User: The target is an Activator of Hsp90 ATPase homologue 1/2-like C-terminal domain-containing protein from Mucilaginibacter: MKTTTTTDFTTTIMVDRTVREAFDAISDVSGWWAKDFKGRAKILNDVFTVTFGQTFVDFKIAEVVPGEKVVWLVTDCNLHWLKDHKEWKNTSVVWEIAPVGSATEITMTHVGLAPACECYDDCNVGWTRHINGSLYKLLSEGVGQPQ

The starting design is a 70-residue minibinder: DAEERRLMRILQNLQGVRGITEEDIRALVGRMHDRARRRRGEDPDSEAARRRFRRLLRLALAFYRRHLRQ

Where does it sit?

Model: It lies across the target's strands at T10 to M14, E96 to V100 and A103 to T109, reaching the G101–S102 loop and the N-terminal stretch around T6. The binder uses helix 1, helix 2 and the loop between them. All structures and binding changes here are computed from modelled interfaces, not measured. Each round edits the baseline, meaning the best design so far.

User: What does L14W do, in binder helix 1?

Model: Predicted binding is much weaker, so the baseline stays. L14 rests against the target's hydrophobic M14 and V100. With tryptophan, the model finds no reliable placement for the binder, which suggests the large ring does not fit there.

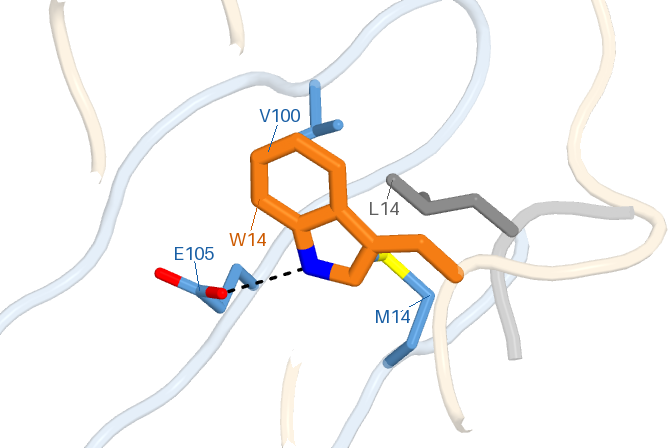
L14W near target M14, V100 and E105, with the old side chain gray, the new one orange and target residues blue. Throughout, dashed lines are the polar contacts of just the one model drawn; the text follows the consensus of the predictions, so the two can differ.

User: And R39Q, in helix 2?

Model: That is a better predicted binder and becomes the baseline. R39 makes a backbone-to-backbone hydrogen bond with target T6, whereas Q39 only grazes target D8 and T109. Those contacts do not explain the gain, though a shorter, neutral polar side chain may suit this threonine-rich edge.

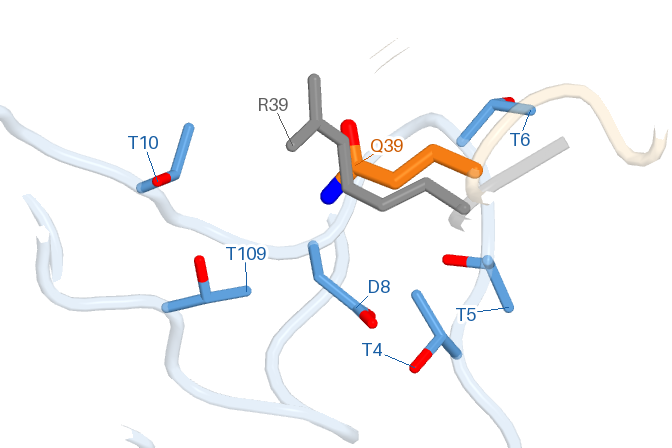
R39Q near target T6, D8 and T109.

User: What about I20H, in the loop?

Model: It makes a much poorer predicted binder and is dropped. I20 leans on target V100, a natural pairing of branched hydrocarbon side chains. With histidine no dependable complex emerges, perhaps because a flat, polar ring matches valine badly.

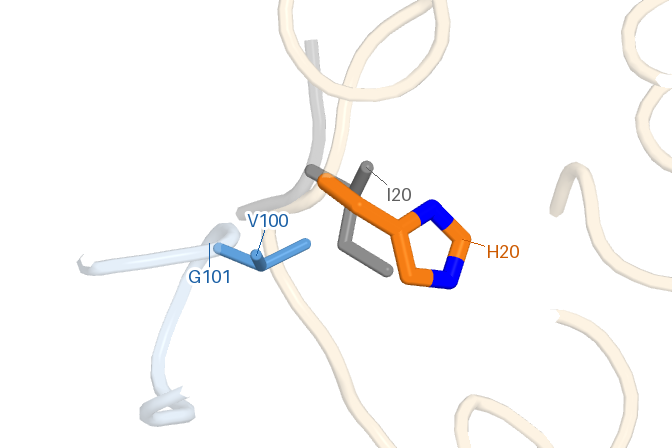
I20H near target V100 and G101.

User: Suppose I20M is paired with L28G in helix 2?

Model: Predicted binding is far weaker, and neither edit is kept. Both original residues touch target V100, and the variant's position is uncertain. Methionine changes the shape of one contact, while glycine removes the other side chain and can loosen the helix. Their effects cannot be separated.

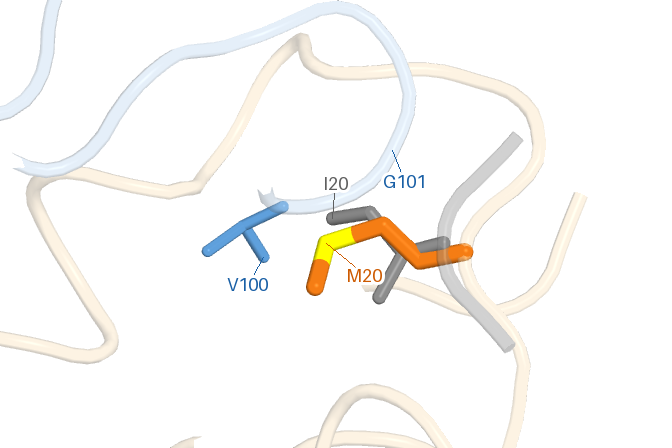
I20M near target V100 and G101, with the variant superimposed on the earlier design's pose.

User: How do G19L in the loop and D24F in helix 2 fare together?

Model: The pair gives a much poorer predicted binder, so the baseline holds. G19 skims target G101, while D24 touches V100 and hydrogen-bonds to the G101 backbone. The variant has no trustworthy docking arrangement. Phenylalanine cannot make that side-chain bond, and leucine may strain the loop, so either could be responsible.

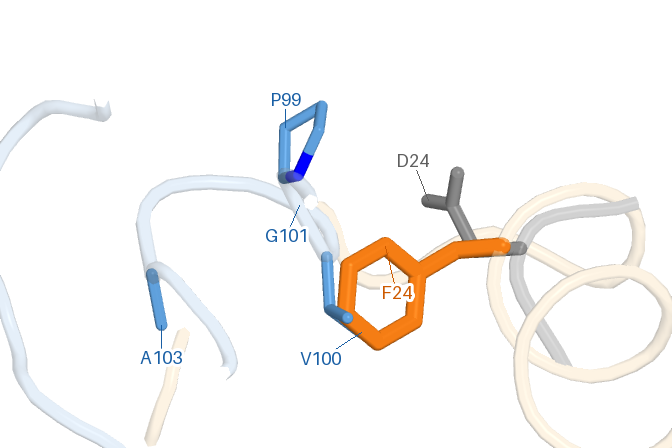
D24F near target P99, V100, G101 and A103, with the variant superimposed on the earlier design's pose.

User: What happens with L28F plus Q39R?

Model: Predicted binding becomes much weaker, and both are set aside. F28 trades the leucine's contact with target V100 for M14 and E105, and R39 just brushes T5 and T10. The binder's V17 loses its contact with target S102, and R18 its backbone-to-backbone bond there. Restoring arginine undoes a helpful edit, so phenylalanine's share is unclear.

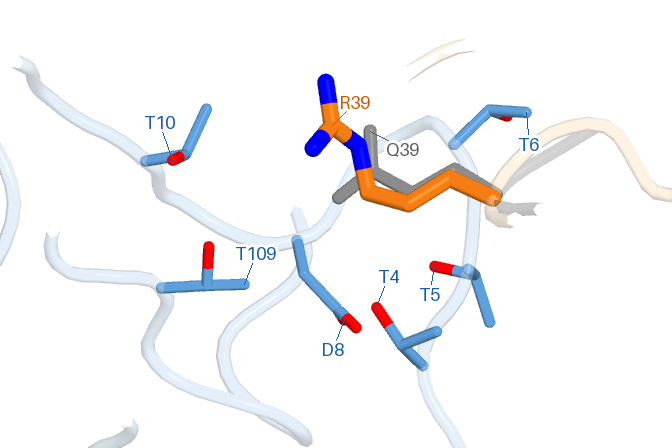
Q39R near target T5, D8, T10 and T109.

User: And N13Q, in helix 1?

Model: This is a much better predicted binder, and it is carried forward. N13 hardly reaches target M14. Glutamine, one methylene longer, lies against that residue and hydrogen-bonds to its backbone. The binder's I10 and L28 also gain contact with M14. The extra reach probably lets the amide meet the strand's backbone while hydrophobic neighbours gather around the methionine.

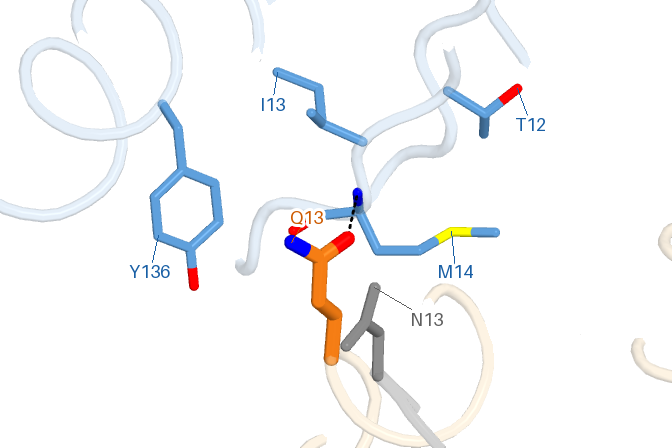
N13Q near target T12, I13, M14 and Y136.

User: What does R31H do, in helix 2?

Model: It leaves predicted binding much weaker and is not kept. R31 lies over target A98 and forms a salt bridge with E105. Histidine, shorter and mostly uncharged, manages only a hydrogen bond to E105. The binder also loses R35's salt bridge with target E96 and L28's contact with V100. This acidic patch seems to need a long, positive side chain.

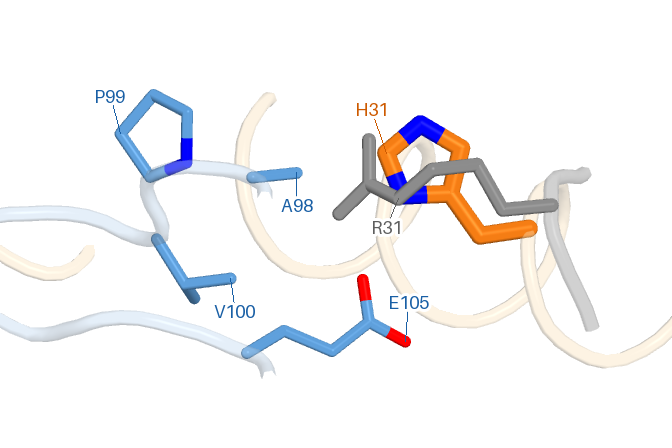
R31H near target A98, V100 and E105.

User: What about D24N?

Model: The result is a far poorer predicted binder, so D24 stays. Asparagine keeps the hydrogen bond to the target's G101 backbone and touches V100, which the binder's I20 gains and L28 loses. The contacts do not account for so large a drop. Aspartate's charge may matter, since a carboxylate accepts backbone hydrogen bonds more strongly than an amide.

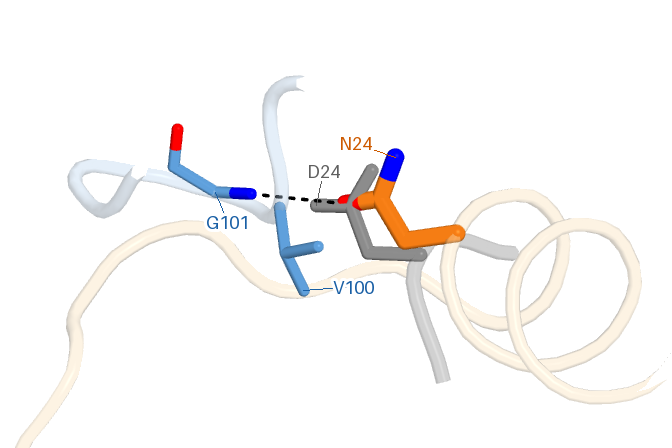
D24N near target V100 and G101.

User: How about L14A together with R35L in helix 2?

Model: Predicted binding is weaker, and the baseline is unchanged. A14 loses target V100 and scarcely meets M14. R35 has salt bridges with target E96 and E105 and a hydrogen bond to T107, all of which L35 exchanges for a contact with T10. Both losses look costly, but this round cannot apportion them.

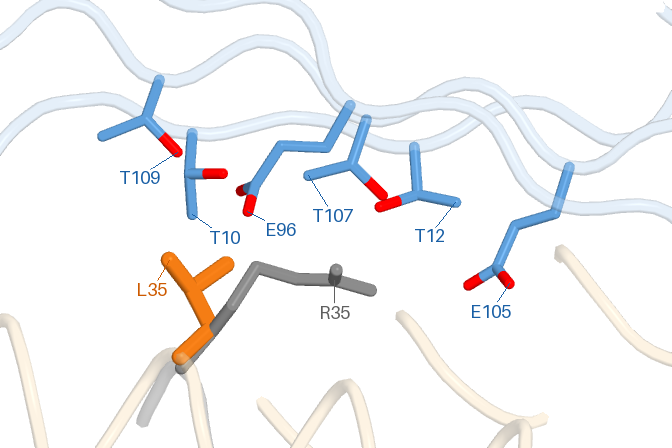
R35L near target T10, E96, E105 and T107.

User: And L28F with A60G in helix 3?

Model: Together they make a better predicted binder, the new baseline. F28 keeps target M14 and swaps V100 for E105, while position 60 has no lasting target contact either way. Elsewhere, the binder's R6 hydrogen-bonds to target T12, Q13 reaches Y136 and I20 meets V100, although some contact with S102 is lost.

The ring may cover the strand surface well, but neither edit is isolated. Unlike the earlier L28F variant, this one also has Q13 and Q39, so context may matter.

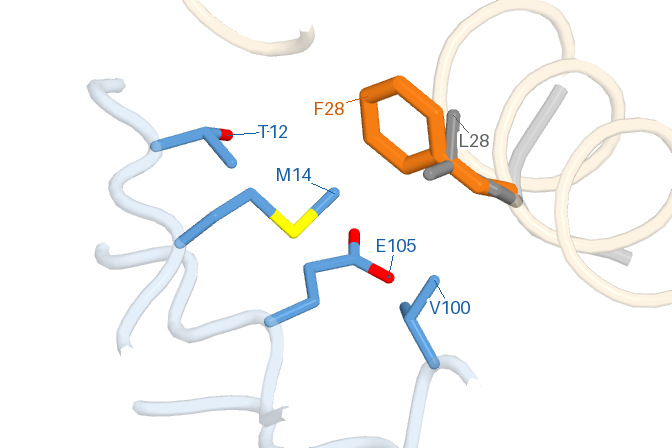
L28F near target T12, M14, V100 and E105.

User: What does R31E do?

Model: Predicted binding is much weaker, and R31 is retained. The binder adopts a different pose, with E31 against target T3 and P115 instead of A98 and E105. In the old pose it would face another negative charge, so repulsion is a likely cause. As with histidine, losing the positive charge goes with a large predicted loss.

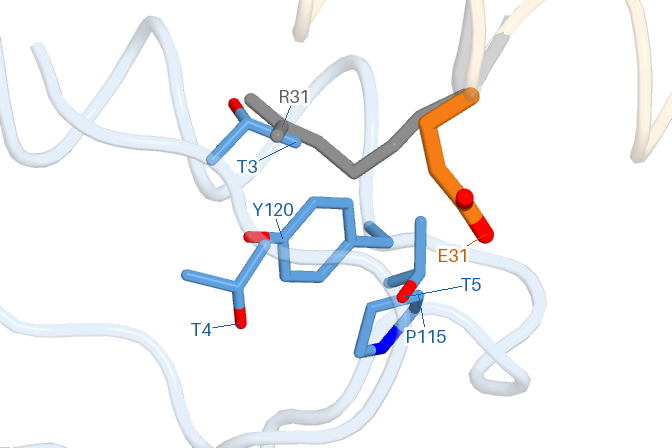
R31E near target T3, P115 and Y120, with the old binder superimposed on the new pose.

User: And Y64W, in helix 3?

Model: Predicted binding is about the same, so the baseline stays. Neither aromatic residue holds a contact with the target. The hydrogen bond from the binder's R18 backbone to target S102 disappears at no evident cost.

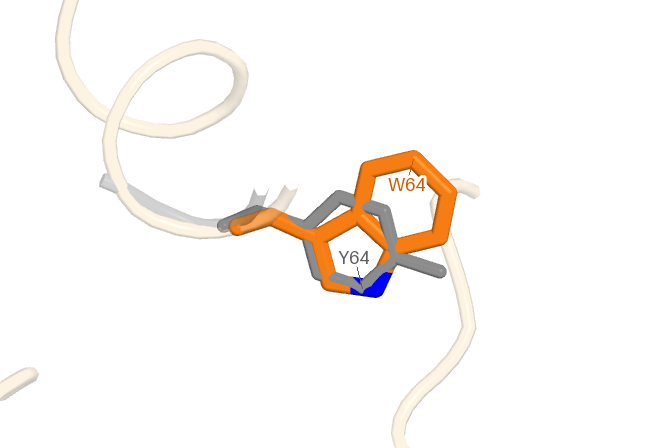
Y64W, with no target residue close enough to show.

User: What about V17Q in the loop, combined with Q39R?

Model: That variant is a much poorer predicted binder and is discarded. V17 touches target D16 and A103, whereas Q17 keeps only D16. In this baseline, Q39 lies against target T7 and hydrogen-bonds to the D8 backbone, and arginine replaces both with a contact to T6. This fits the earlier preference for glutamine, though V17Q may contribute too.

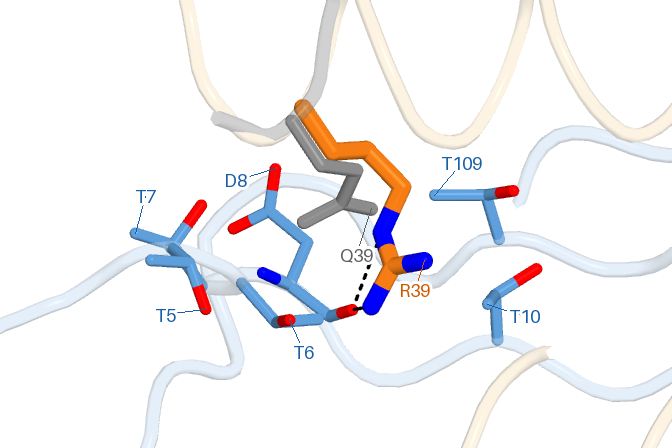
Q39R near target T6, T7 and D8.

User: How do E3D and R6N fare, both in helix 1?

Model: They leave predicted binding essentially unchanged and are not adopted. Position 3 stays clear of the target. N6 loses arginine's hydrogen bond to target T12, but the binder's R9 gains one to the T12 backbone, which may compensate. The binder also gives up L14's contact with target V100 and V17's with A103.

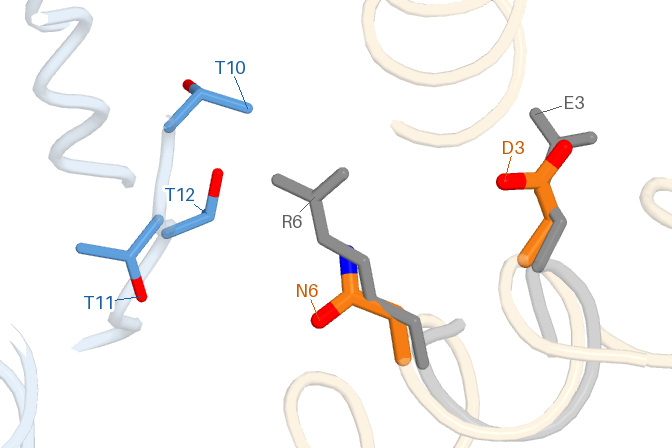
R6N and E3D, shown with target T10, T11 and T12.

User: And R18K, in the loop?

Model: The variant is a comparable predicted binder, so R18 remains. Both residues hydrogen-bond to target S102 through their own backbone, which probably explains why exchanging these positive side chains matters little.

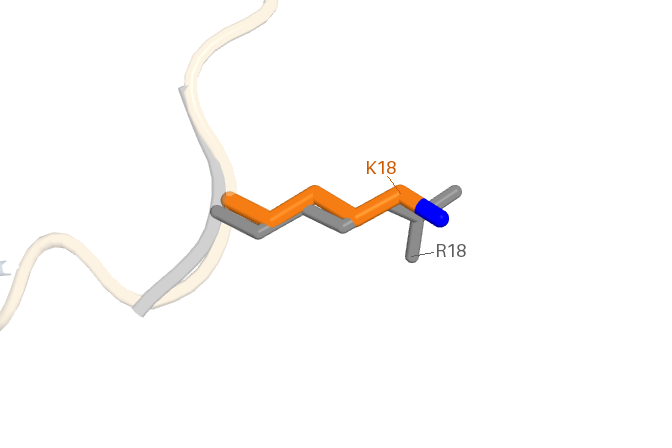
R18K, with no target residue close enough to show.

User: What does R26E do, in helix 2?

Model: Predicted binding hardly moves, and the edit is left out. Neither residue engages the target. Elsewhere, the binder's R40 gains target T5 and I20 loses V100. The contrast with R31E suggests that a charge matters here mainly when it faces a partner.

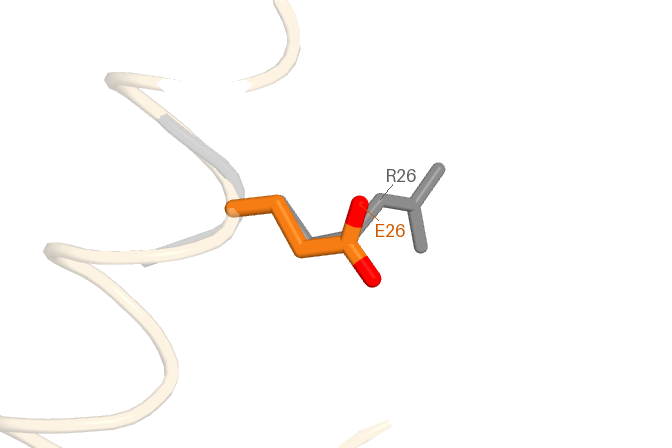
R26E, with no target residue close enough to show.

User: What about D24S with F28M?

Model: Predicted binding is far weaker, so neither is taken up. The binder shifts to another pose. S24 has none of aspartate's contacts with target V100 and G101, and M28 meets V125 instead of M14 and E105. Shortening one side chain and removing the other's ring may release helix 2, but their separate roles are unknown.

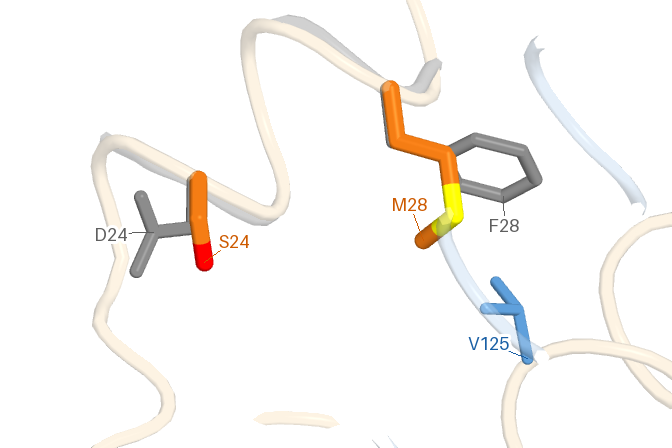
F28M and D24S, shown with target V125 and the old binder superimposed on the new pose.

User: And L14N?

Model: It is a much poorer predicted binder, and L14 stays. N14 touches target M14 and hydrogen-bonds to its backbone, but loses V100. Meanwhile the binder's Q13 loses both its bond and its contact with M14, and R6 its bond to T12. Asparagine seems to displace glutamine from the strand while giving up leucine's hydrophobic fit, and new bonds to target S102 and Y136 do not make up for it.

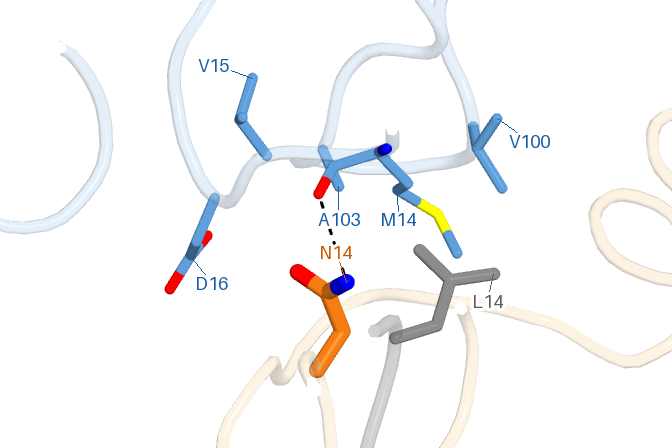
L14N near target M14, D16 and V100.

User: Which design is best overall?

Model: The one carrying N13Q, L28F, R39Q and A60G. It is a much better predicted binder than the start, and its interface is modelled with confidence: DAEERRLMRILQQLQGVRGITEEDIRAFVGRMHDRARRQRGEDPDSEAARRRFRRLLRLGLAFYRRHLRQ

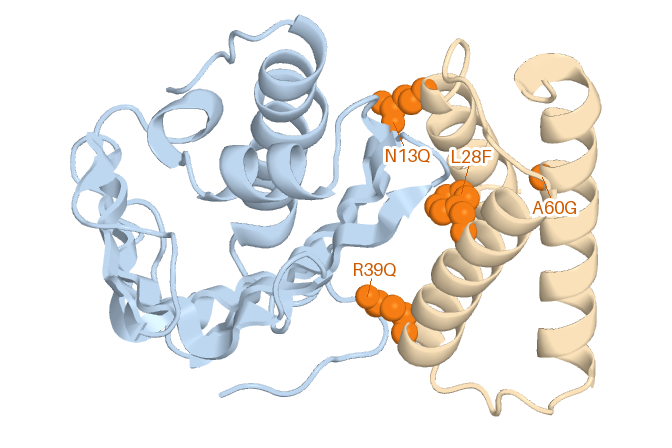
The final complex, with the target pale blue, the binder pale orange and side chains that differ from the start as orange spheres.

User: So what does this target want from a binder?

Model: The predictions favor hydrophobic cover for target M14 and V100, supplied by the binder's I10, L14, I20 and F28. Leucine at 14 does better than tryptophan or asparagine, and isoleucine at 20 better than histidine. The support for F28 is less direct, since it arrives with A60G.

Around that patch, they favor polar side chains that reach the target's backbone: glutamine at 13 for M14, aspartate at 24 for G101 and glutamine at 39 for D8. The target's E96 and E105 are best met by arginines, clearly at binder position 31 and probably at 35. Binder positions 3, 6, 18, 26 and 64 tolerate the edits tried.

The predictions argue against bulky or polar replacements in the hydrophobic patch, removing the charge at 24, removing or reversing it at 31, and returning arginine to 39.